A nanobody against a putative quinol monooxygenase from Simiduia

Target, the putative quinol monooxygenase or possibly one domain of it: MSATRINRFVAKAGQADALKLFLTELIPYITASPGCESCELLQQESQKTEFFIVEKWHDKAAHQASVAGFPKDKIQSAMALLAEAPQGNYYQRC

Starting nanobody (VHH): QVQLQESGGGLVQAGGSLRLSCAASGRTSSILAMGWFRQAPGKEREFVTAIDLFFSYTNYADSVKGRFTISRDNAKNTAYLQMNSLKPEDTAVYYCAGQSGKDYPKPSAYDYWGQGTQVTVSS

The predicted pose of the binder on its target:
């Protein structure tokens, strides 16, 4: 079953550029993951601290494997830049 | 350090529901995932569910899919386990667990554990 993943990230004040850098570097990892069909990083036009990553996956298992393979120490560094824990869900095409 | 405190366990009839809570305190910003495990008498501790806090990904054991839901309240640093359609085989001590991305001694292992809360499902 194909899967769409949409994750929302919000940086702390003054940390938008740092978060953007991290998320930009995350995109090649996601794109190279087996089963990734597309990956796009978006920044809100006015609220520069708000970002979305929209991912298309062959199935949920491919997304799960990509998540499991990402280094935890890099995640912890990124968490320090965030105003809140990221929000994300699976979506299906209507 | 991180402390985890479970609550919400008890006795319930088969088909019923319970909601477990796990409150995290201390250096909670170091927690990258929160999860639930359970252990029935004479059995090994088994994975129930977890939520990855950065990717917001949830994973469920096959035995609980469709019946249990993990969620969290970021403002309260609390994870919840909603357990519906309970069966006698769900009877166990339920443990909350947290994982940090710190030093390497236990990749994919959880570093913090609560003391457990008993769930008993009578037929």
């Amino acid at each position: 079953m194909s899967a769409t993943r949409i994750n929302r990230f919000v940086a702390k004040a003054g940390q938008a550029d740092a978060l953007k850098l991290f998320l930009t570097e995350l995109i090649p990892y996601i794109t190279a993951s087996p089963g990734c069909e597309s990956c796009e990083l978006l920044q809100q036009e006015s609220q520069k601290t708000e970002f979305f990553i929209v991912e298309k996956w062959h199935d949920k298992a491919a997304h799960q494997a990509s998540v499991a393979g990402f280094p935890k120490d890099k995640i912890q560094s990124a968490m320090a830049l965030l105003a809140e824990a990221p929000q994300g869900n699976y979506y299906q095409r209507c | 350090q991180v402390q985890l405190q479970e609550s919400g366990g008890g006795l319930v009839q088969a088909g019923g529901s319970l909601r477990l809570s796990c409150a995290a305190s201390g250096r909670t910003s170091s927690i990258l995932a929160m999860g639930w495990f359970r252990q029935a008498p004479g059995k090994e501790r088994e994975f129930v569910t977890a939520i990855d806090l950065f990717f917001s990904y949830t994973n469920y054991a096959d035995s609980v899919k469709g019946r249990f839901t993990i969620s969290r309240d970021n403002a309260k640093n609390t994870a919840y386990l909603q357990m519906n359609s309970l069966k006698p085989e769900d009877t166990a001590v339920y443990y909350c667990a947290g994982q940090s991305g710190k030093d390497y001694p236990k990749p994919s292992a959880y570093d913090y554990w609560g003391q457990g809360t008993q769930v008993t499902v009578s037929s």

The site on the target combines helices, strands and loops. The binder's CDR2 places Phe54 in a hydrophobic pocket that includes target Phe9, Phe22 and Met79, and Phe55 against target Val67, Phe70 and Ile75. Binder Ser56 lies along target Pro86 to Gly88, and binder Tyr57 meets target Gln64 and Tyr90. Outside CDR2, binder Leu32 rests on the target helix bearing Lys72, Ile75 and Gln76, while framework Asn74 touches target Ala85.

The structures here are predicted, and every effect on binding is a computed judgement of the interface, with nothing measured. Residues are numbered sequentially along each chain, without an antibody scheme. All substitutions are in the binder, and each variant is made from and compared with the baseline, the best design so far.

1. The Ser30Asn and Ser108Glu variant, modelled in complex with the target, is seemingly no different as a binder. Ser30 in CDR1 only grazes target Gln76, and the asparagine finds no lasting partner. Position 108 in CDR3 makes no persistent contact with either side chain, so there is little to gain or lose. The starting design remains the baseline.

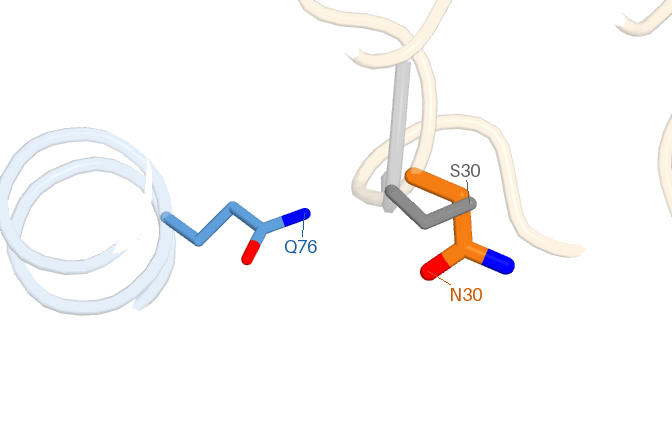
Ser30Asn near target Gln76, with the old side chain in gray, the new one in orange and the target in blue. Only one of the repeated predictions is pictured each time, with dashes for its possible hydrogen bonds; the text counts only contacts that most of the models share.

2. The predicted effect of Phe54His on binding is negative. The phenylalanine is surrounded by target Phe9, Phe22, Ile75, Ala78, Met79, Leu82 and Pro86, whereas the histidine variant cannot be placed reliably. Histidine keeps a flat ring, but its nitrogens need hydrogen-bond partners that this nonpolar lining probably cannot supply. Phe54 stays.

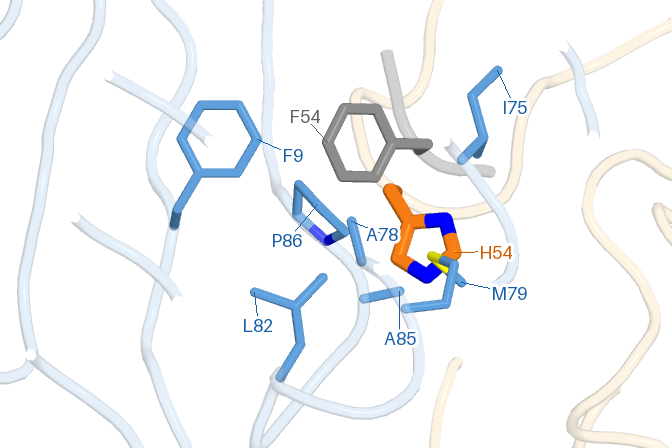
Phe54His laid onto the baseline pose, among target Phe9, Ile75, Ala78, Met79, Leu82 and Pro86.

3. Tyr57Leu is expected to strengthen the complex with the target. The tyrosine hydrogen-bonds to target Gln64 and lies against Gln64 and Tyr90. Leucine gives up the hydrogen bond, keeps those neighbours and adds target His63 and Val67. A compact aliphatic group apparently fits this helix face well enough to outweigh the lost polar contact. Leu57 enters the baseline.

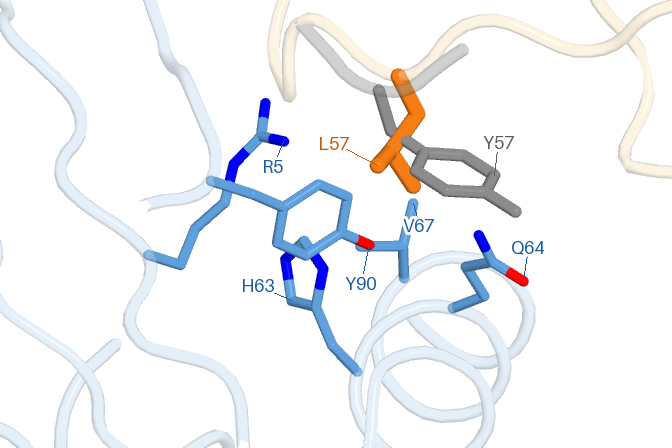
Tyr57Leu with target Arg5, His63, Gln64, Val67 and Tyr90.

4. The Ala33Val variant, as modelled, seems to bind about as well as the baseline. Neither side chain at this CDR1 position holds a contact with the target. Elsewhere, binder Lys102 loses its hydrogen bond to the backbone of target Ala68, which suggests that this bond contributes little. The substitution is not kept.

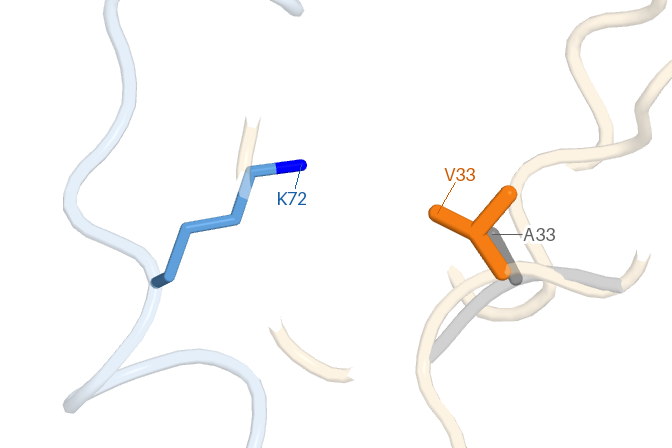
Ala33Val with target Lys72.

5. The computed effect of Ser56Gly on binding is negative. Glycine preserves the main-chain hydrogen bond to target Arg5, but loses serine's hydrogen bonds to the backbone of target Pro86 and Gly88, along with its packing against Gly88. Removing the side chain probably leaves this edge of the site unfilled and may also loosen CDR2. The baseline keeps Ser56.

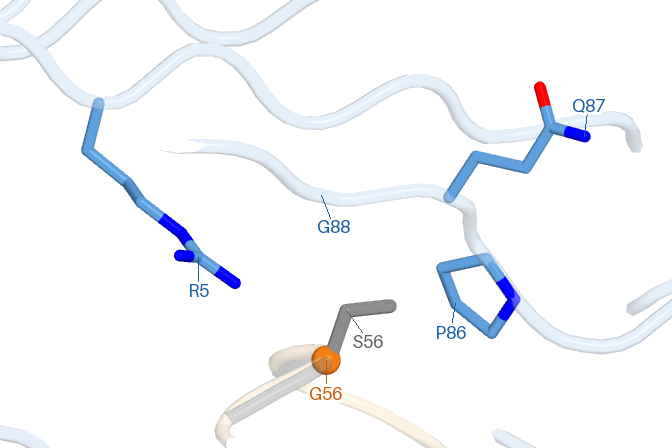
Ser56Gly beside target Arg5, Pro86, Gln87 and Gly88.

6. Together, Phe54Ser, Ser56Asn and Leu57Phe are expected to weaken the complex greatly. In the baseline these positions fill the pocket, bond to the target backbone and cover the helix around target Val67; the variant has no dependable pose. A small polar serine in the hydrophobic pocket is a plausible cause, but the three effects cannot be separated. None is carried forward.

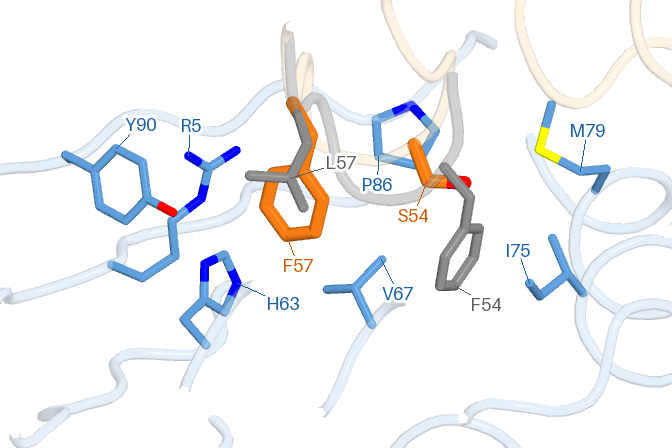
Phe54Ser and Leu57Phe laid onto the baseline pose, with target Arg5, His63, Val67, Ile75, Met79, Pro86 and Tyr90.

7. The Phe55Gln variant, modelled with the target, is seemingly a much weaker binder. Phe55 sets its ring against target Val67, Phe70 and Ile75 while its backbone bonds to target Arg5. Glutamine could in principle make the same backbone bond, yet the binder's placement becomes uncertain, so the ring's nonpolar surface is probably what matters. Phe55 is retained.

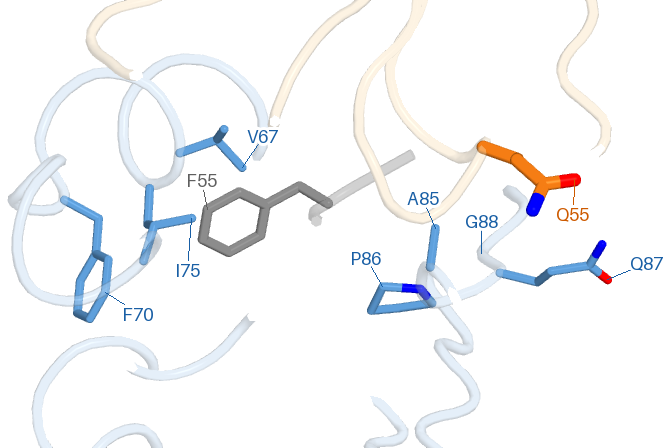
Phe55Gln superposed on the baseline pose, with target Val67, Phe70, Ile75 and Ala85 to Gly88.

8. The predicted effect of Phe55Leu with Lys102Tyr is negative. Leu55 keeps target Val67 and Phe70 and bonds through its backbone to target Arg5 and now Asn7, but no longer reaches Ile75. Tyr102 trades lysine's hydrogen bonds to the backbone of target Ala68 and Phe70 for glancing contacts. Contacts also rearrange around target Gln76 and Ala85, and binder Ser56 loses its bond to target Gly88. Either substitution could be responsible, and both are dropped.

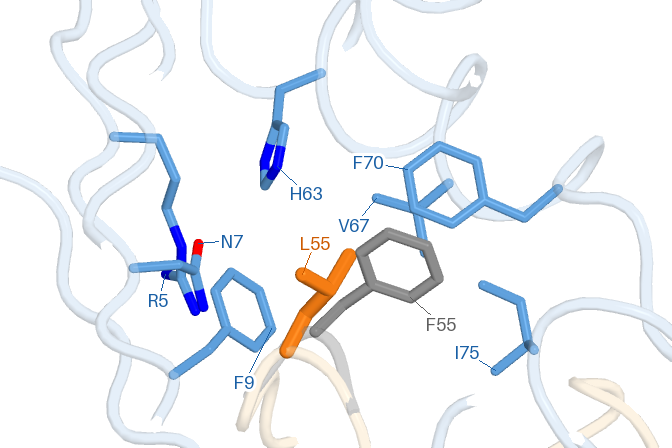
Phe55Leu with target Arg5, Asn7, Phe9, His63, Val67, Phe70 and Ile75.

9. Ser56Val and Lys102Trp together are expected to strengthen the complex. Val56 keeps the backbone bond to target Arg5 and replaces serine's side-chain hydrogen bonds with packing along target Pro86, Gln87 and Gly88. Trp102 likewise gives up hydrogen bonds to the target backbone and lies against target Lys72 and Ile75. Binder Phe55 now reaches target Leu26, while binder Asn74 loses a bond to the backbone of target Ala85. Added nonpolar contact is the likely benefit, though neither substitution can be credited alone. Both join the baseline.

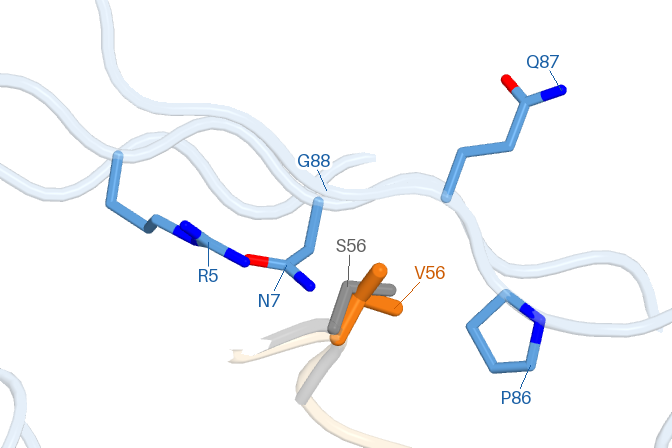
Ser56Val with target Arg5, Asn7, Pro86, Gln87 and Gly88.

10. The variant with Val56Gly, Leu57Tyr and Trp102Asn is, as modelled, a far weaker binder. It replaces the side chains that cover target Pro86 to Gly88, Val67, Lys72 and Ile75, and no reliable pose emerges. Gly56 and Tyr57 have each already fared worse than an alternative, so the result is consistent with lost packing, although the share due to Asn102 is unknown. The baseline stands.

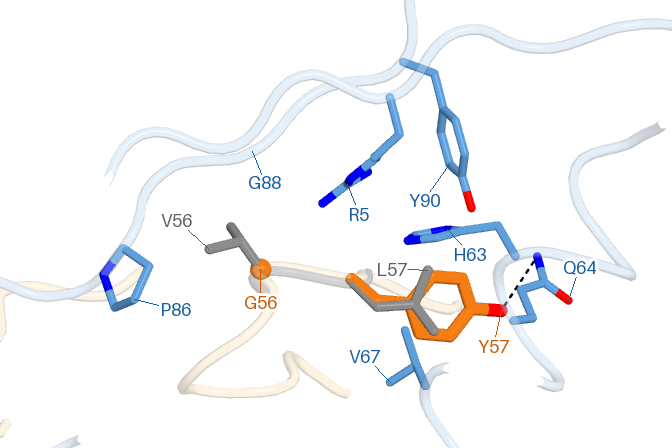
Leu57Tyr and Val56Gly with target Arg5, His63, Gln64, Val67, Pro86, Gly88 and Tyr90.

11. The computed effect of Leu32His, Phe54Trp and Phe55Leu on binding is strongly negative. Leu32 had rested on target Ile75 and Gln76, with the phenylalanines occupying the hydrophobic centre of the site. The new pose is too uncertain to read. Tryptophan may be too bulky for the pocket, leucine too small beside it or histidine too polar for the helix, and this variant does not distinguish among them. All are discarded.

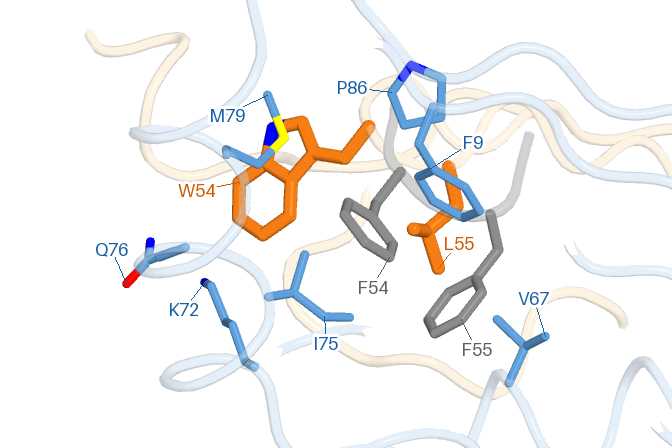
Phe54Trp and Phe55Leu with target Phe9, Val67, Lys72, Ile75, Gln76, Met79 and Pro86.

12. Leu32Phe with Leu57Ile is expected to weaken the complex greatly. Phe32 keeps target Ile75 and Gln76 and adds Lys72, while Ile57 keeps target Gln64 and Val67, gains His63 and loses Tyr90. These modest changes do not explain so large a drop. The bulk of the ring or isoleucine's branching near the backbone might strain the fit, but that is conjecture. Both leucines stay.

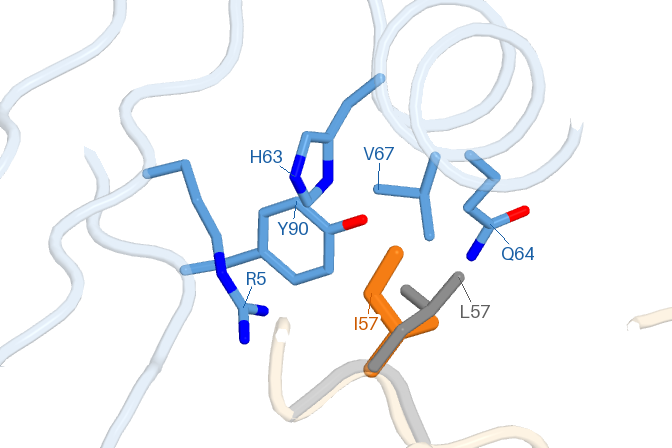
Leu57Ile with target Arg5, His63, Gln64, Val67 and Tyr90.

13. The variant with Phe55Leu alone, modelled in the complex, is seemingly a much weaker binder. Packing against target Leu26, Val67, Phe70 and Ile75 disappears, as do the backbone bonds to target Arg5 and Asn7, leaving leucine just brushing Arg5. The binder shifts: its Leu53 moves onto target Met79 and Pro86, and its Phe54 gains a backbone bond to Arg5 but loses target Phe9, Phe22 and Ala78. Leucine kept more contacts in variant 8, so the disruption depends on context, but both results suggest that the ring seats CDR2 better. Phe55 stays.

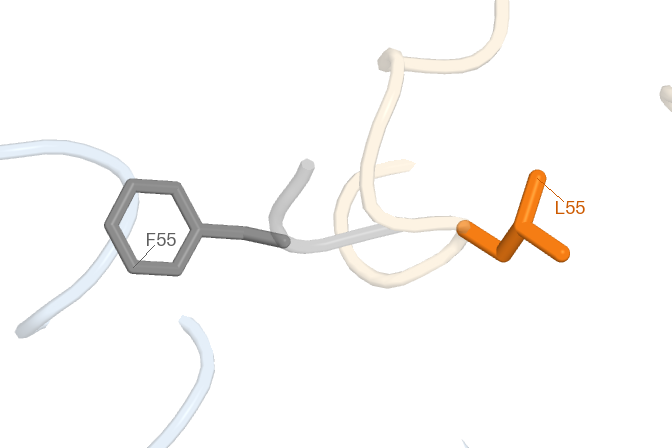
Phe55Leu, with the baseline binder laid onto the new pose and no target residue close enough to draw.

14. The predicted effect of Leu53Ile with Phe55Tyr is strongly negative. Leu53 only skims target Met79 and Pro86 in the baseline, whereas Phe55 has close nonpolar neighbours, and the variant cannot be positioned with confidence. Burying a tyrosine hydroxyl there could be costly, though Ile53 might also distort the loop. Neither is kept.

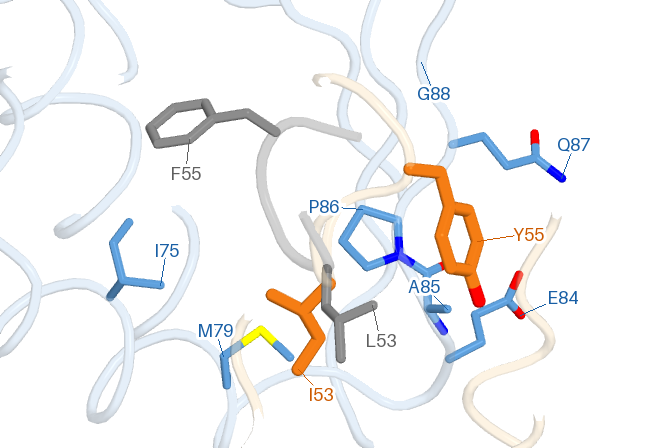
Phe55Tyr and Leu53Ile laid onto the baseline pose, with target Ile75, Met79 and Glu84 to Gly88.

15. Ser100Arg is expected to strengthen the complex. The CDR3 serine lightly touches target Lys72 and Gln76, and arginine makes only marginal contact with Lys72. Elsewhere, the backbone of binder Ser30 gains a hydrogen bond to target Gln76. The arginine's own contacts do not account for the improvement, which may be indirect. Arg100 enters the baseline.

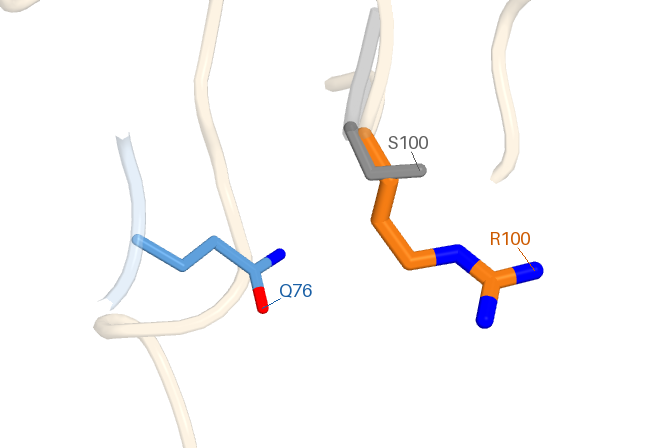
Ser100Arg with target Gln76.

16. The Gln99Glu and Arg100Ile variant, as modelled, appears to be a weaker binder. Position 99 has no stable target contact before or after, and Ile100 grazes target Gln76 in place of Lys72. Binder Leu32 also loses contact with target Lys72. Both substitutions make CDR3 more negative in net charge, which might alter how the loops sit, but the contacts offer little explanation. Gln99 and Arg100 remain.

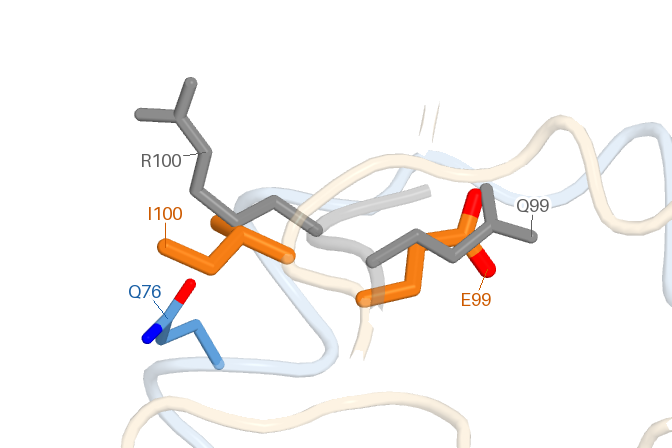
Arg100Ile and Gln99Glu with target Gln76.

17. The computed effect of Ala33Val, Tyr104Arg and Pro105Thr on binding is positive. Positions 33 and 105 form no regular contact with the target, and Arg104, like the tyrosine, only brushes target Val67. Binder Trp102, however, gains a hydrogen bond to the backbone of target Val67 and packing against Ala68, while the bond from binder Ser30 to target Gln76 is lost. Ala33Val alone was neutral on an earlier baseline, so an adjustment of CDR3 that settles the indole is plausible, though no substitution is isolated here. All three are kept.

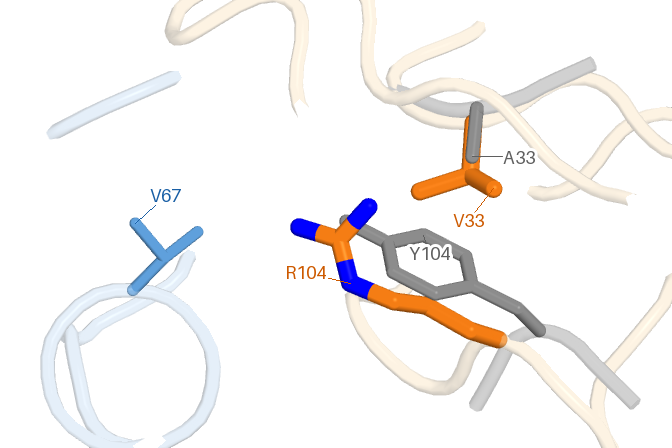
Tyr104Arg and Ala33Val with target Val67.

Variant 17 is the best design overall, with a confidently modelled interface and predicted binding far better than that of the start. It carries Ala33Val, Ser56Val, Tyr57Leu, Ser100Arg, Lys102Trp, Tyr104Arg and Pro105Thr.

Final nanobody: QVQLQESGGGLVQAGGSLRLSCAASGRTSSILVMGWFRQAPGKEREFVTAIDLFFVLTNYADSVKGRFTISRDNAKNTAYLQMNSLKPEDTAVYYCAGQRGWDRTKPSAYDYWGQGTQVTVSS

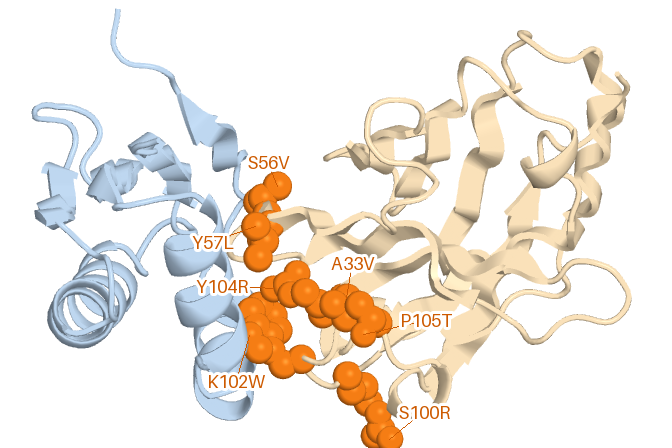
The whole final complex, with the target in pale blue, the binder in pale orange and the side chains that differ from the start as orange spheres.

For this target, the predictions favor a closely fitted, hydrophobic CDR2. Binder Phe54 fills the pocket of target Phe9, Phe22, Ile75, Ala78, Met79 and Leu82. Binder Phe55 covers target Leu26, Val67, Phe70 and Ile75, with its backbone bonded to target Arg5 and Asn7. Beside these rings, compact aliphatic side chains do well: binder Val56 along target Pro86 to Gly88, and binder Leu57 against target Gln64 and Val67.

Around that core, the favored design keeps Leu32 against target Gln76 and lays Trp102 across target Val67, Ala68, Lys72 and Ile75, where an indole offers both a broad surface and a hydrogen-bond donor. CDR3 residues with little direct contact can also matter, as Arg100 suggests. The predictions argue against polar replacements for either binder phenylalanine, leucine at 55 and glycine at 56. Larger rings at binder positions 54 or 55, phenylalanine at 32 and isoleucine at 57 also warrant caution, although each appears only in combination with other substitutions.